# Fitting a nanobody to the charged helices of a stress protein

The target, a stress protein from Planctomycetales, posed a problem of mixed chemistry. Its helical binding site placed acidic and basic side chains close together, with a small nonpolar patch among them. A binder had to pair with some charges, tolerate their neighbours and repay the cost of stripping water from polar groups. Nothing was tested at the bench: all structures and effects on binding are model predictions.

Target sequence: MAVQHMVWIRFKPEVSPERIRDHLDNLRSVRDRVPGVVELVIGENFTDRADGYTHGMIVTFNDRASLESYLPHPEHVKAAGPLRDDAQLMAMDIEH

Starting nanobody: QVQLQESGGGLVQPGGSLRLSCAASGSTISTYYMGWYRQDPGKGRELVALITRSGSTYYAGSVKGRFTISRDNAKNTVYLEMSSLKPEDTAVYYCNADRIDRDYKYSDFWGQGTQVTVSS

Predicted starting complex, target first:
Amino acid sequence: MAVQHMVWIRFKPEVSPERIRDHLDNLRSVRDRVPGVVELVIGENFTDRADGYTHGMIVTFNDRASLESYLPHPEHVKAAGPLRDDAQLMAMDIEH
Amino acid sequence: QVQLQESGGGLVQPGGSLRLSCAASGSTISTYYMGWYRQDPGKGRELVALITRSGSTYYAGSVKGRFTISRDNAKNTVYLEMSSLKPEDTAVYYCNADRIDRDYKYSDFWGQGTQVTVSS
């Protein structure tokens, strides 16, 4: 069953637009560097229903095992690690 | 492409301090994500610390609060300040440069490593 890993990102007010762009570039690089990622999309929220979260990311996997391998993968840690100091994150995972 | 040379490793007593340096040549590091990794024999390389192009940092939980990564783009050099060293910090430490460009392929470069030994 396919897995959708959904992440809401709320950058802290003091984080500059340049630093935000760096984080987005780093996250996008994961698509091509981590085995098992079928699709990765990330973009700026354009509605007012996100409770102050500014960006959304969806990562698609073929199965739960691929998600489980992704989370500790060095390239994912390299992207997500610096992000956690600059943003509040919320995540949800679903199967379909 | 960039060439990386680590220095500053050595033998130190528990509780001691070291400063590792990573001098880059062939290209400016200003467009690179820089990192320090470490490796015990027979194991893969473990991420220790990262610093992004814009200065955001990350530390492995085992070193957070004891190690500090910094970059000096003018000197084309990255540093790892290591304090409160423990025997479990003993490893070969590698510098890594990773260029992430919207218009180019991702690639990374590694130094040759510097040995850090914390005597028990």

Residues are numbered sequentially along each chain, without an antibody numbering scheme. Each mutant added one substitution to the best design so far and was compared with it.

## 1. D98N

The predicted effect of D98N on binding was strongly negative. In the binder's CDR3, D98 had formed salt bridges with target R33 and K78, despite lying near the acidic E75. With asparagine there, the binder could not be placed reliably. Since the amide is similar in size but neutral, the lost charge was the likely cause. The substitution was dropped.

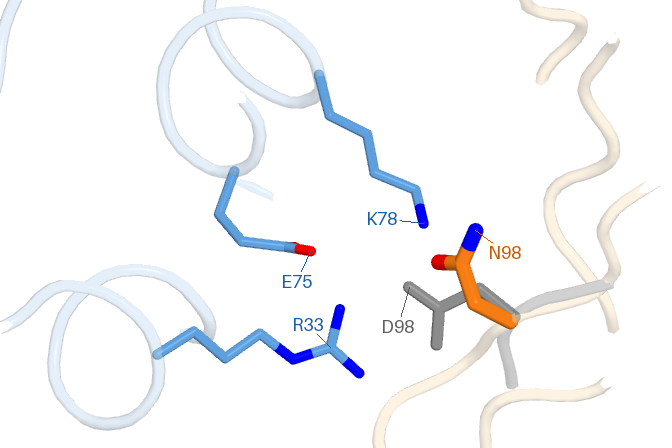
D98N laid onto the earlier design's pose near target R33, E75 and K78, with the old side chain gray, the new one orange and target residues blue. Throughout, dashed lines are the polar contacts of just the one model drawn; the text counts only contacts that most of the models share.

## 2. R53I

Carrying R53I, the binder was predicted to interact far more weakly than the best design so far. Its CDR2 residue R53 had made salt bridges with target D22 and D25, and the mutant had no dependable binding mode. Isoleucine offers these carboxylates neither charge nor hydrogen bonds, which probably explains the loss. Arginine stayed.

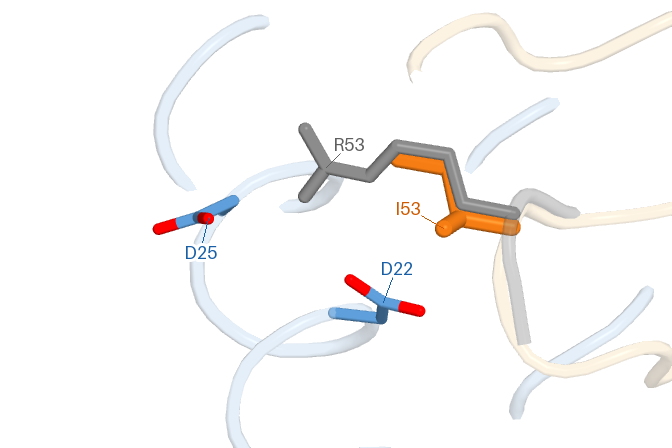
R53I laid onto the earlier design's pose, with target D22 and D25.

## 3. Y58V

Y58V severely compromised the predicted affinity. The ring of Y58, in the binder's CDR2, had rested against target V77, G81 and P82, whereas the valine mutant's position was uncertain. Glycine leaves room on a helix for a flat ring to approach. Valine is hydrophobic too, but was presumably too short to cover this patch, so tyrosine remained.

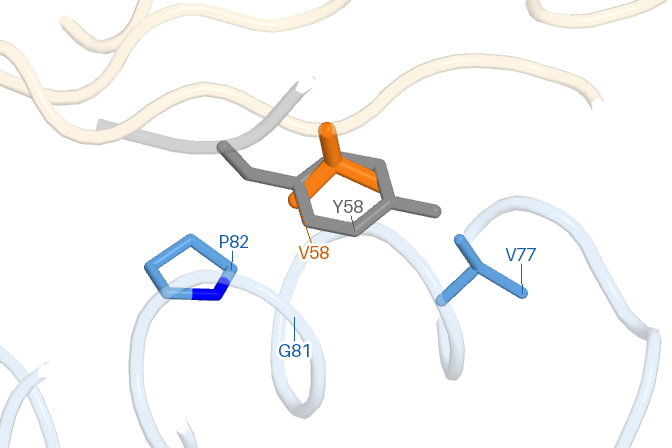
Y58V beside target V77, G81 and P82.

## 4. S107W

Following S107W, the binder was expected to bind about as strongly as before. S107 in its CDR3 had only grazed target R33, while tryptophan lay against it. Aromatic rings can pair well with arginine, but the added contact brought no evident benefit and was not kept.

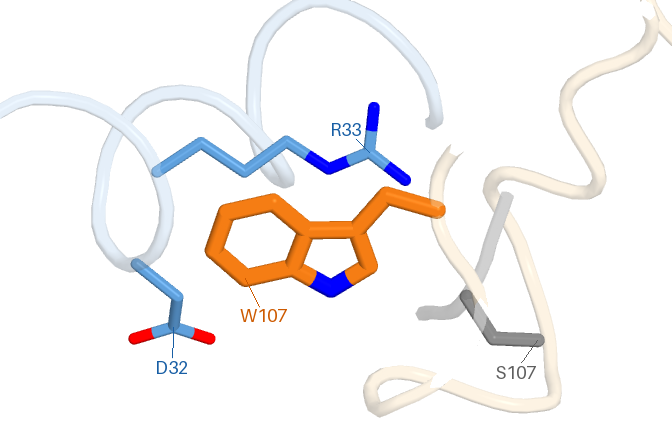
S107W beside target D32 and R33.

## 5. S56Y

The computed effect of S56Y on binding was sharply negative. The hydroxyl of binder S56, in CDR2, had hydrogen-bonded to target R19 and D86. The mutant yielded no trustworthy complex. Tyrosine holds its hydroxyl much farther from the backbone, so it probably missed those partners and crowded the site. Serine was retained.

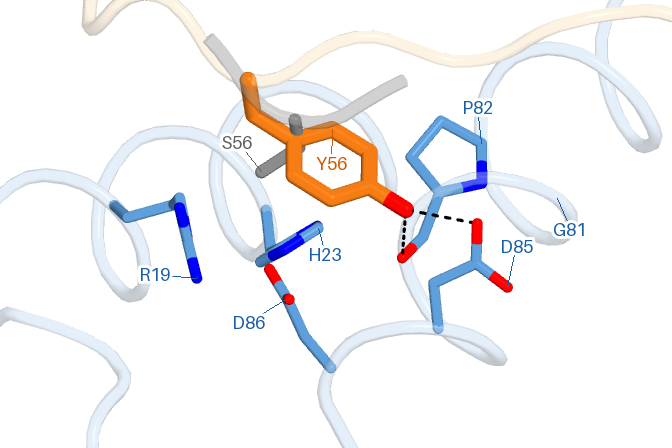
S56Y among target R19, H23, G81, P82, D85 and D86.

## 6. Y58D

With Y58D, the modelled interaction was much weaker than that of the best design so far. The binder again lost the ring covering target V77, G81 and P82, and again had no well-defined placement. A carboxylate is costly to bury against nonpolar atoms, but valine had also fared badly, pointing to the missing ring as the shared cause. The mutant was set aside.

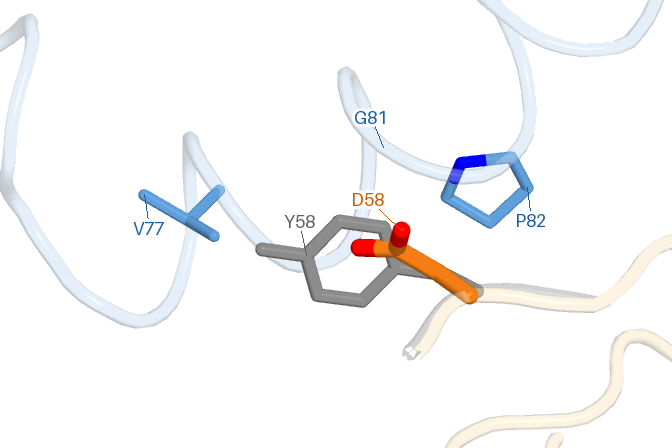
Y58D facing target V77, G81 and P82.

## 7. S54T

Introduced into CDR2, S54T improved the predicted affinity. Binder S54 had touched target R19 and D22, with backbone hydrogen bonds to both and a side-chain bond to D22. Threonine kept both contacts and reached E18, although only the backbone bond to R19 persisted. Elsewhere, binder Y106 gained hydrogen bonds to the backbone of target D32 and R33. The extra methyl group may have given a closer fit along the helix. S54T was carried forward.

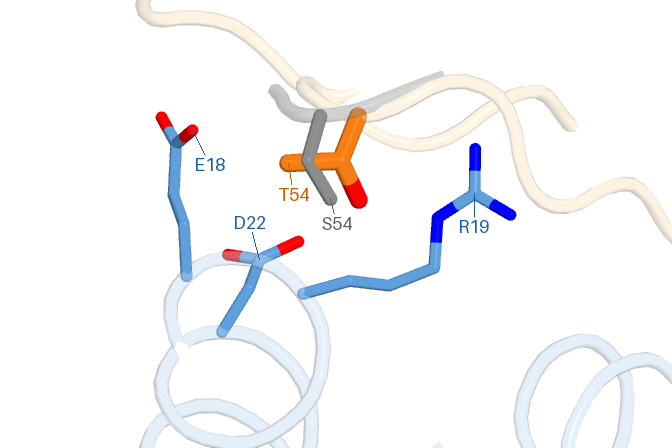
S54T beside target E18, R19 and D22.

## 8. I100V

After I100V, the binder was predicted to bind more weakly. I100 in CDR3 had leaned on target N26, while the shorter valine touched S29 instead. Binder S56 also lost contact with target P82, and binder Y106 lost its new hydrogen bonds. Removing one carbon may have let the loop settle into a poorer fit. Isoleucine stayed.

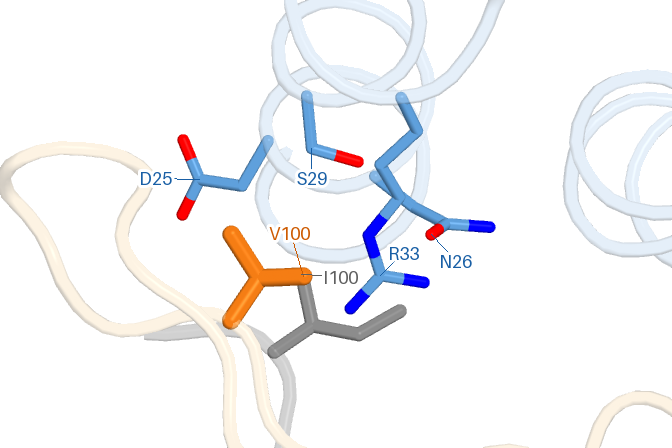
I100V near target D25, N26, S29 and R33.

## 9. Y106N

The predicted effect of Y106N on binding was positive. Y106, in the binder's CDR3, had lain against target R33 and hydrogen-bonded to the backbone of D32 and R33. Asparagine made no lasting contact, and binder S56 no longer touched target P82. These losses do not explain the gain, but they show that a visible contact need not be a useful one. Y106N joined S54T in the best design so far.

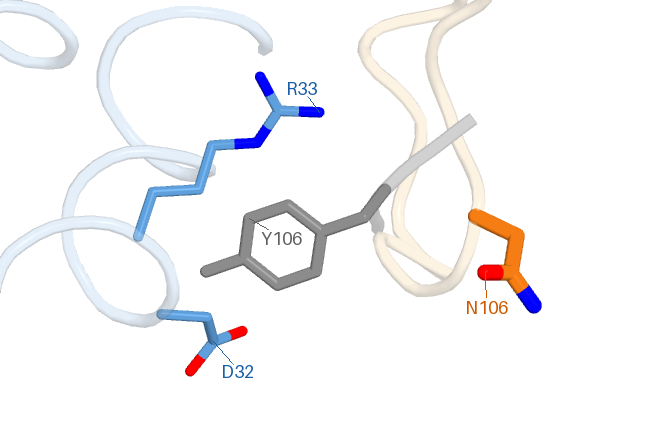
Y106N near target D32 and R33.

## 10. T52L

Carrying T52L, the binder formed a modelled interaction that roughly matched that of the best design so far. T52 in CDR2 had touched target P82, and leucine reached D22 as well. Binder L47 gained contact with target K78, and binder R53 gained a backbone hydrogen bond to D22 and a salt bridge with D25. However, binder I100 left target N26. The changes may have offset one another, and threonine was kept.

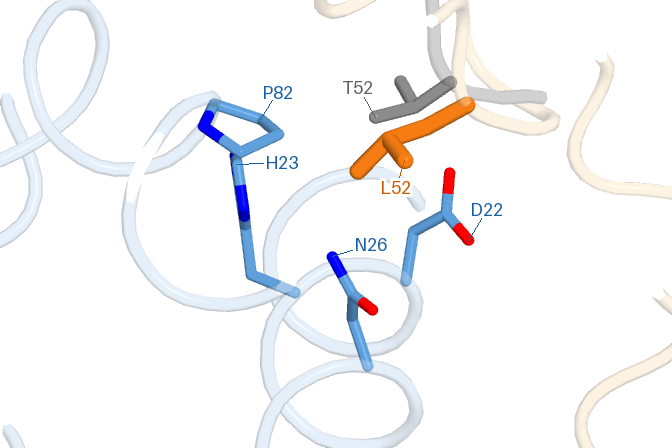
T52L among target D22, H23, N26 and P82.

## 11. R53Y

R53Y greatly reduced the computed affinity. Binder R53 had held a salt bridge with target D22, and the tyrosine mutant could not be positioned with any certainty. Unlike isoleucine, tyrosine can donate a hydrogen bond, yet it too fared badly. This suggested that the acidic patch called for positive charge, and arginine remained.

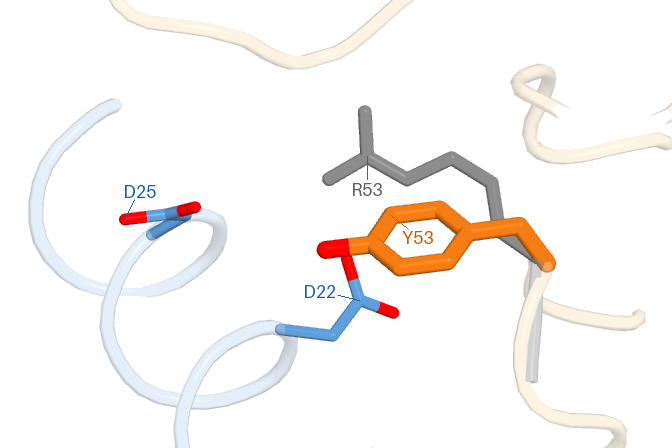
R53Y laid onto the earlier design's pose, with target D22 and D25.

## 12. I100L

Following I100L, the binder was expected to hold the target more weakly. Leucine preserved the contact of binder I100 with target N26 and added one with K78, so the contacts alone do not explain the decline. Together with the valine result, it suggested that both the length and the branching of isoleucine mattered. Leucine was not adopted.

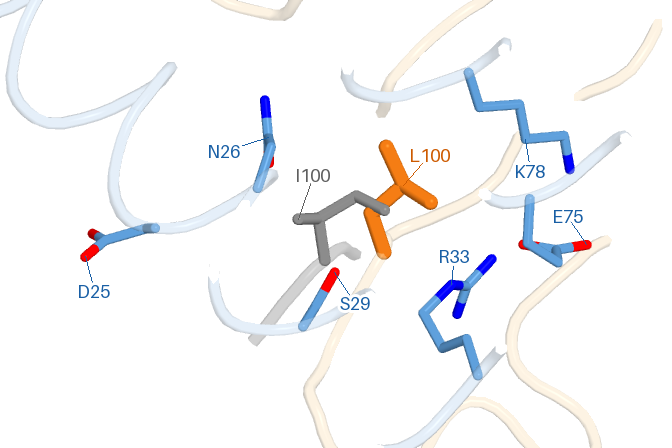
I100L among target D25, N26, S29, R33, E75 and K78.

## 13. Y33R

The modelled effect of Y33R on binding was strongly positive. Y33, in the binder's CDR1, had touched target D22 and N26 and hydrogen-bonded to the side chain and backbone of D22. Arginine instead formed a salt bridge with target E75, despite approaching the target's positive R33 and K78. In CDR2, binder T52 gained a hydrogen bond to target D22, while binder R53 gained a backbone bond to D22 and a salt bridge with D25.

The new charge plausibly helped twice, by pairing with E75, which lay close to the binder's acidic D98, and by leaving D22 to CDR2. Y33R was carried forward.

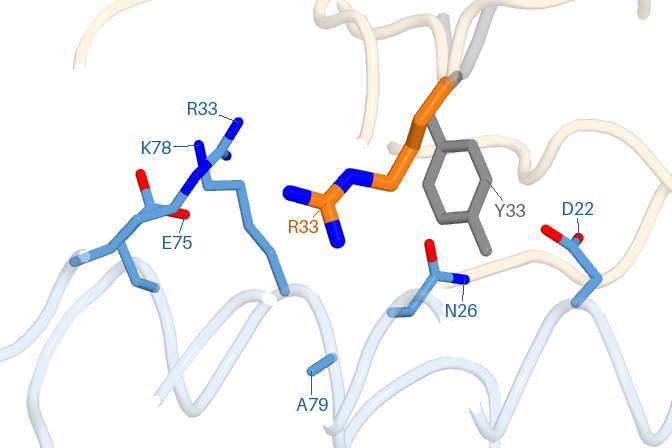
Y33R with target D22, N26, R33, E75, K78 and A79.

## 14. T52V

With T52V, the predicted interaction was weaker than that of the best design so far. Valine, similar in shape to threonine, kept the contact with target P82 but could not hydrogen-bond to D22. Binder R53 and T54 lost backbone bonds to D22, and R53 exchanged its salt bridge with target D25 for one with E18. Binder R33 and Y104 newly touched target K78 and D32, respectively.

The hydroxyl apparently now supported the network around D22. Leucine had been tolerated before that bond existed, and could reach D22 itself. Threonine stayed.

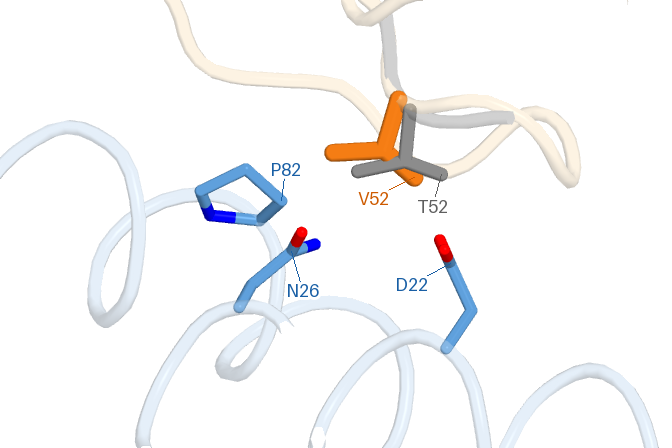
T52V near target D22, N26 and P82.

## 15. R53K

Introduced into the binder, R53K left the predicted affinity essentially conserved. Arginine had made salt bridges with target D22 and D25 and a backbone hydrogen bond to D22, whereas lysine merely rested against D22. Given the results with isoleucine and tyrosine, a positive charge nearby seemed to matter more than particular salt bridges. With no clear gain, arginine was retained.

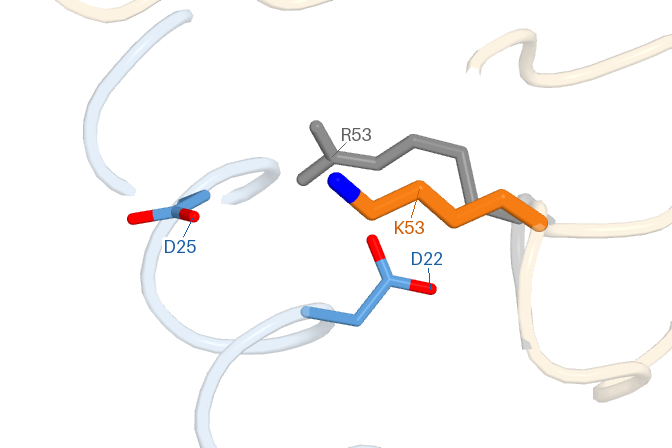
R53K beside target D22 and D25.

## 16. K105R

After K105R, computed binding was about as strong as before. Neither side chain made a persistent target contact from this CDR3 position in the binder. Exchanging one positive residue for another presumably changed little, and lysine remained.

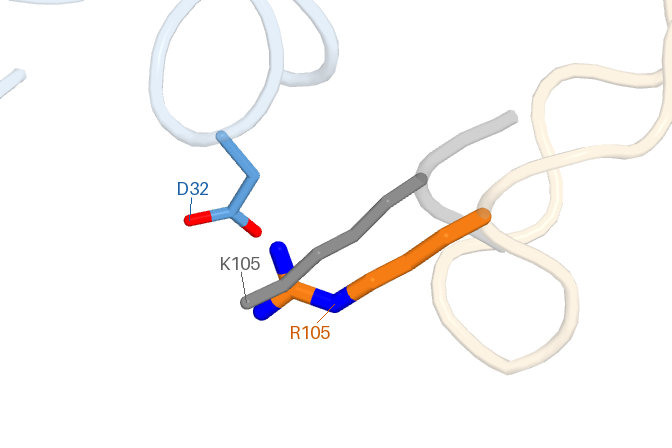
K105R with target D32.

## 17. Y58W

The predicted effect of Y58W on binding was roughly neutral. Tryptophan covered target V77, G81 and P82, as tyrosine had. Binder R33 gained contact with target K78, while binder S56 lost its hydrogen bond to target R19. Alongside valine and aspartate, this suggested that the patch needed a broad aromatic face, which either residue could supply. Tyrosine was kept.

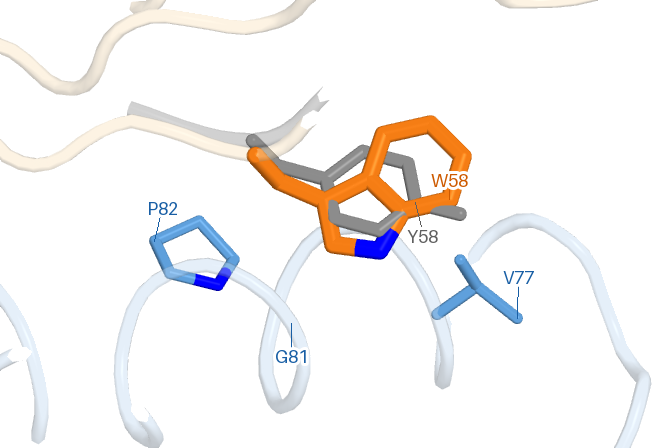
Y58W against target V77, G81 and P82.

## 18. D98N

Carrying D98N, now alongside the retained substitutions, the binder was predicted to interact far more weakly than the best design so far. Binder D98 had still bridged target R33 and K78 near E75, and the amide again left the complex poorly defined. The gains elsewhere had apparently not made this charge dispensable, so aspartate stayed.

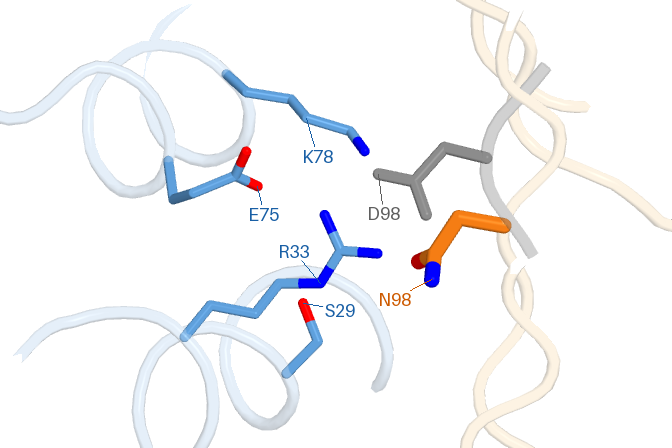
D98N among target S29, R33, E75 and K78.

## What this target wants from a binder

The best design overall was mutant 13, combining S54T, Y106N and Y33R. It was predicted to bind far better than the starting nanobody, with a confidently modelled interface.

Final sequence: QVQLQESGGGLVQPGGSLRLSCAASGSTISTYRMGWYRQDPGKGRELVALITRTGSTYYAGSVKGRFTISRDNAKNTVYLEMSSLKPEDTAVYYCNADRIDRDYKNSDFWGQGTQVTVSS

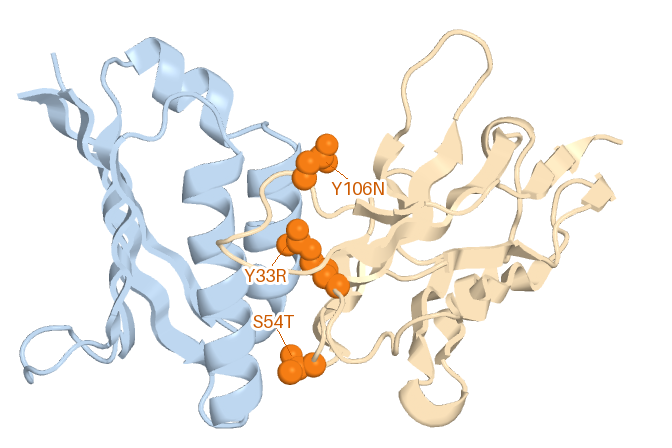
The final complex, with the target pale blue, the binder pale orange and side chains that differ from the start as orange spheres.

The predictions favored complementary charges at three binder positions: aspartate at 98 for target R33 and K78, arginine at 33 for target E75, and arginine or lysine at 53 for the acidic patch of target D22 and D25. They also favored small hydroxyl-bearing residues in CDR2, with binder T52 and T54 engaging target D22, and binder S56 bonding to target R19, H23 and D86.

Nonpolar contact depended on shape. The models favored tyrosine or tryptophan at binder position 58, over target V77, G81 and P82, and isoleucine at 100, against target D25 and N26. Binder L47 and L50 also touched target K78, but were never varied.

The predictions argued against neutralizing binder positions 53 or 98, removing the ring at 58, placing a bulky ring at 56, or using valine at 52 and valine or leucine at 100. Extra contact from tryptophan at 107 earned nothing, and at 106 the models preferred an asparagine that made no steady contact to a tyrosine that did.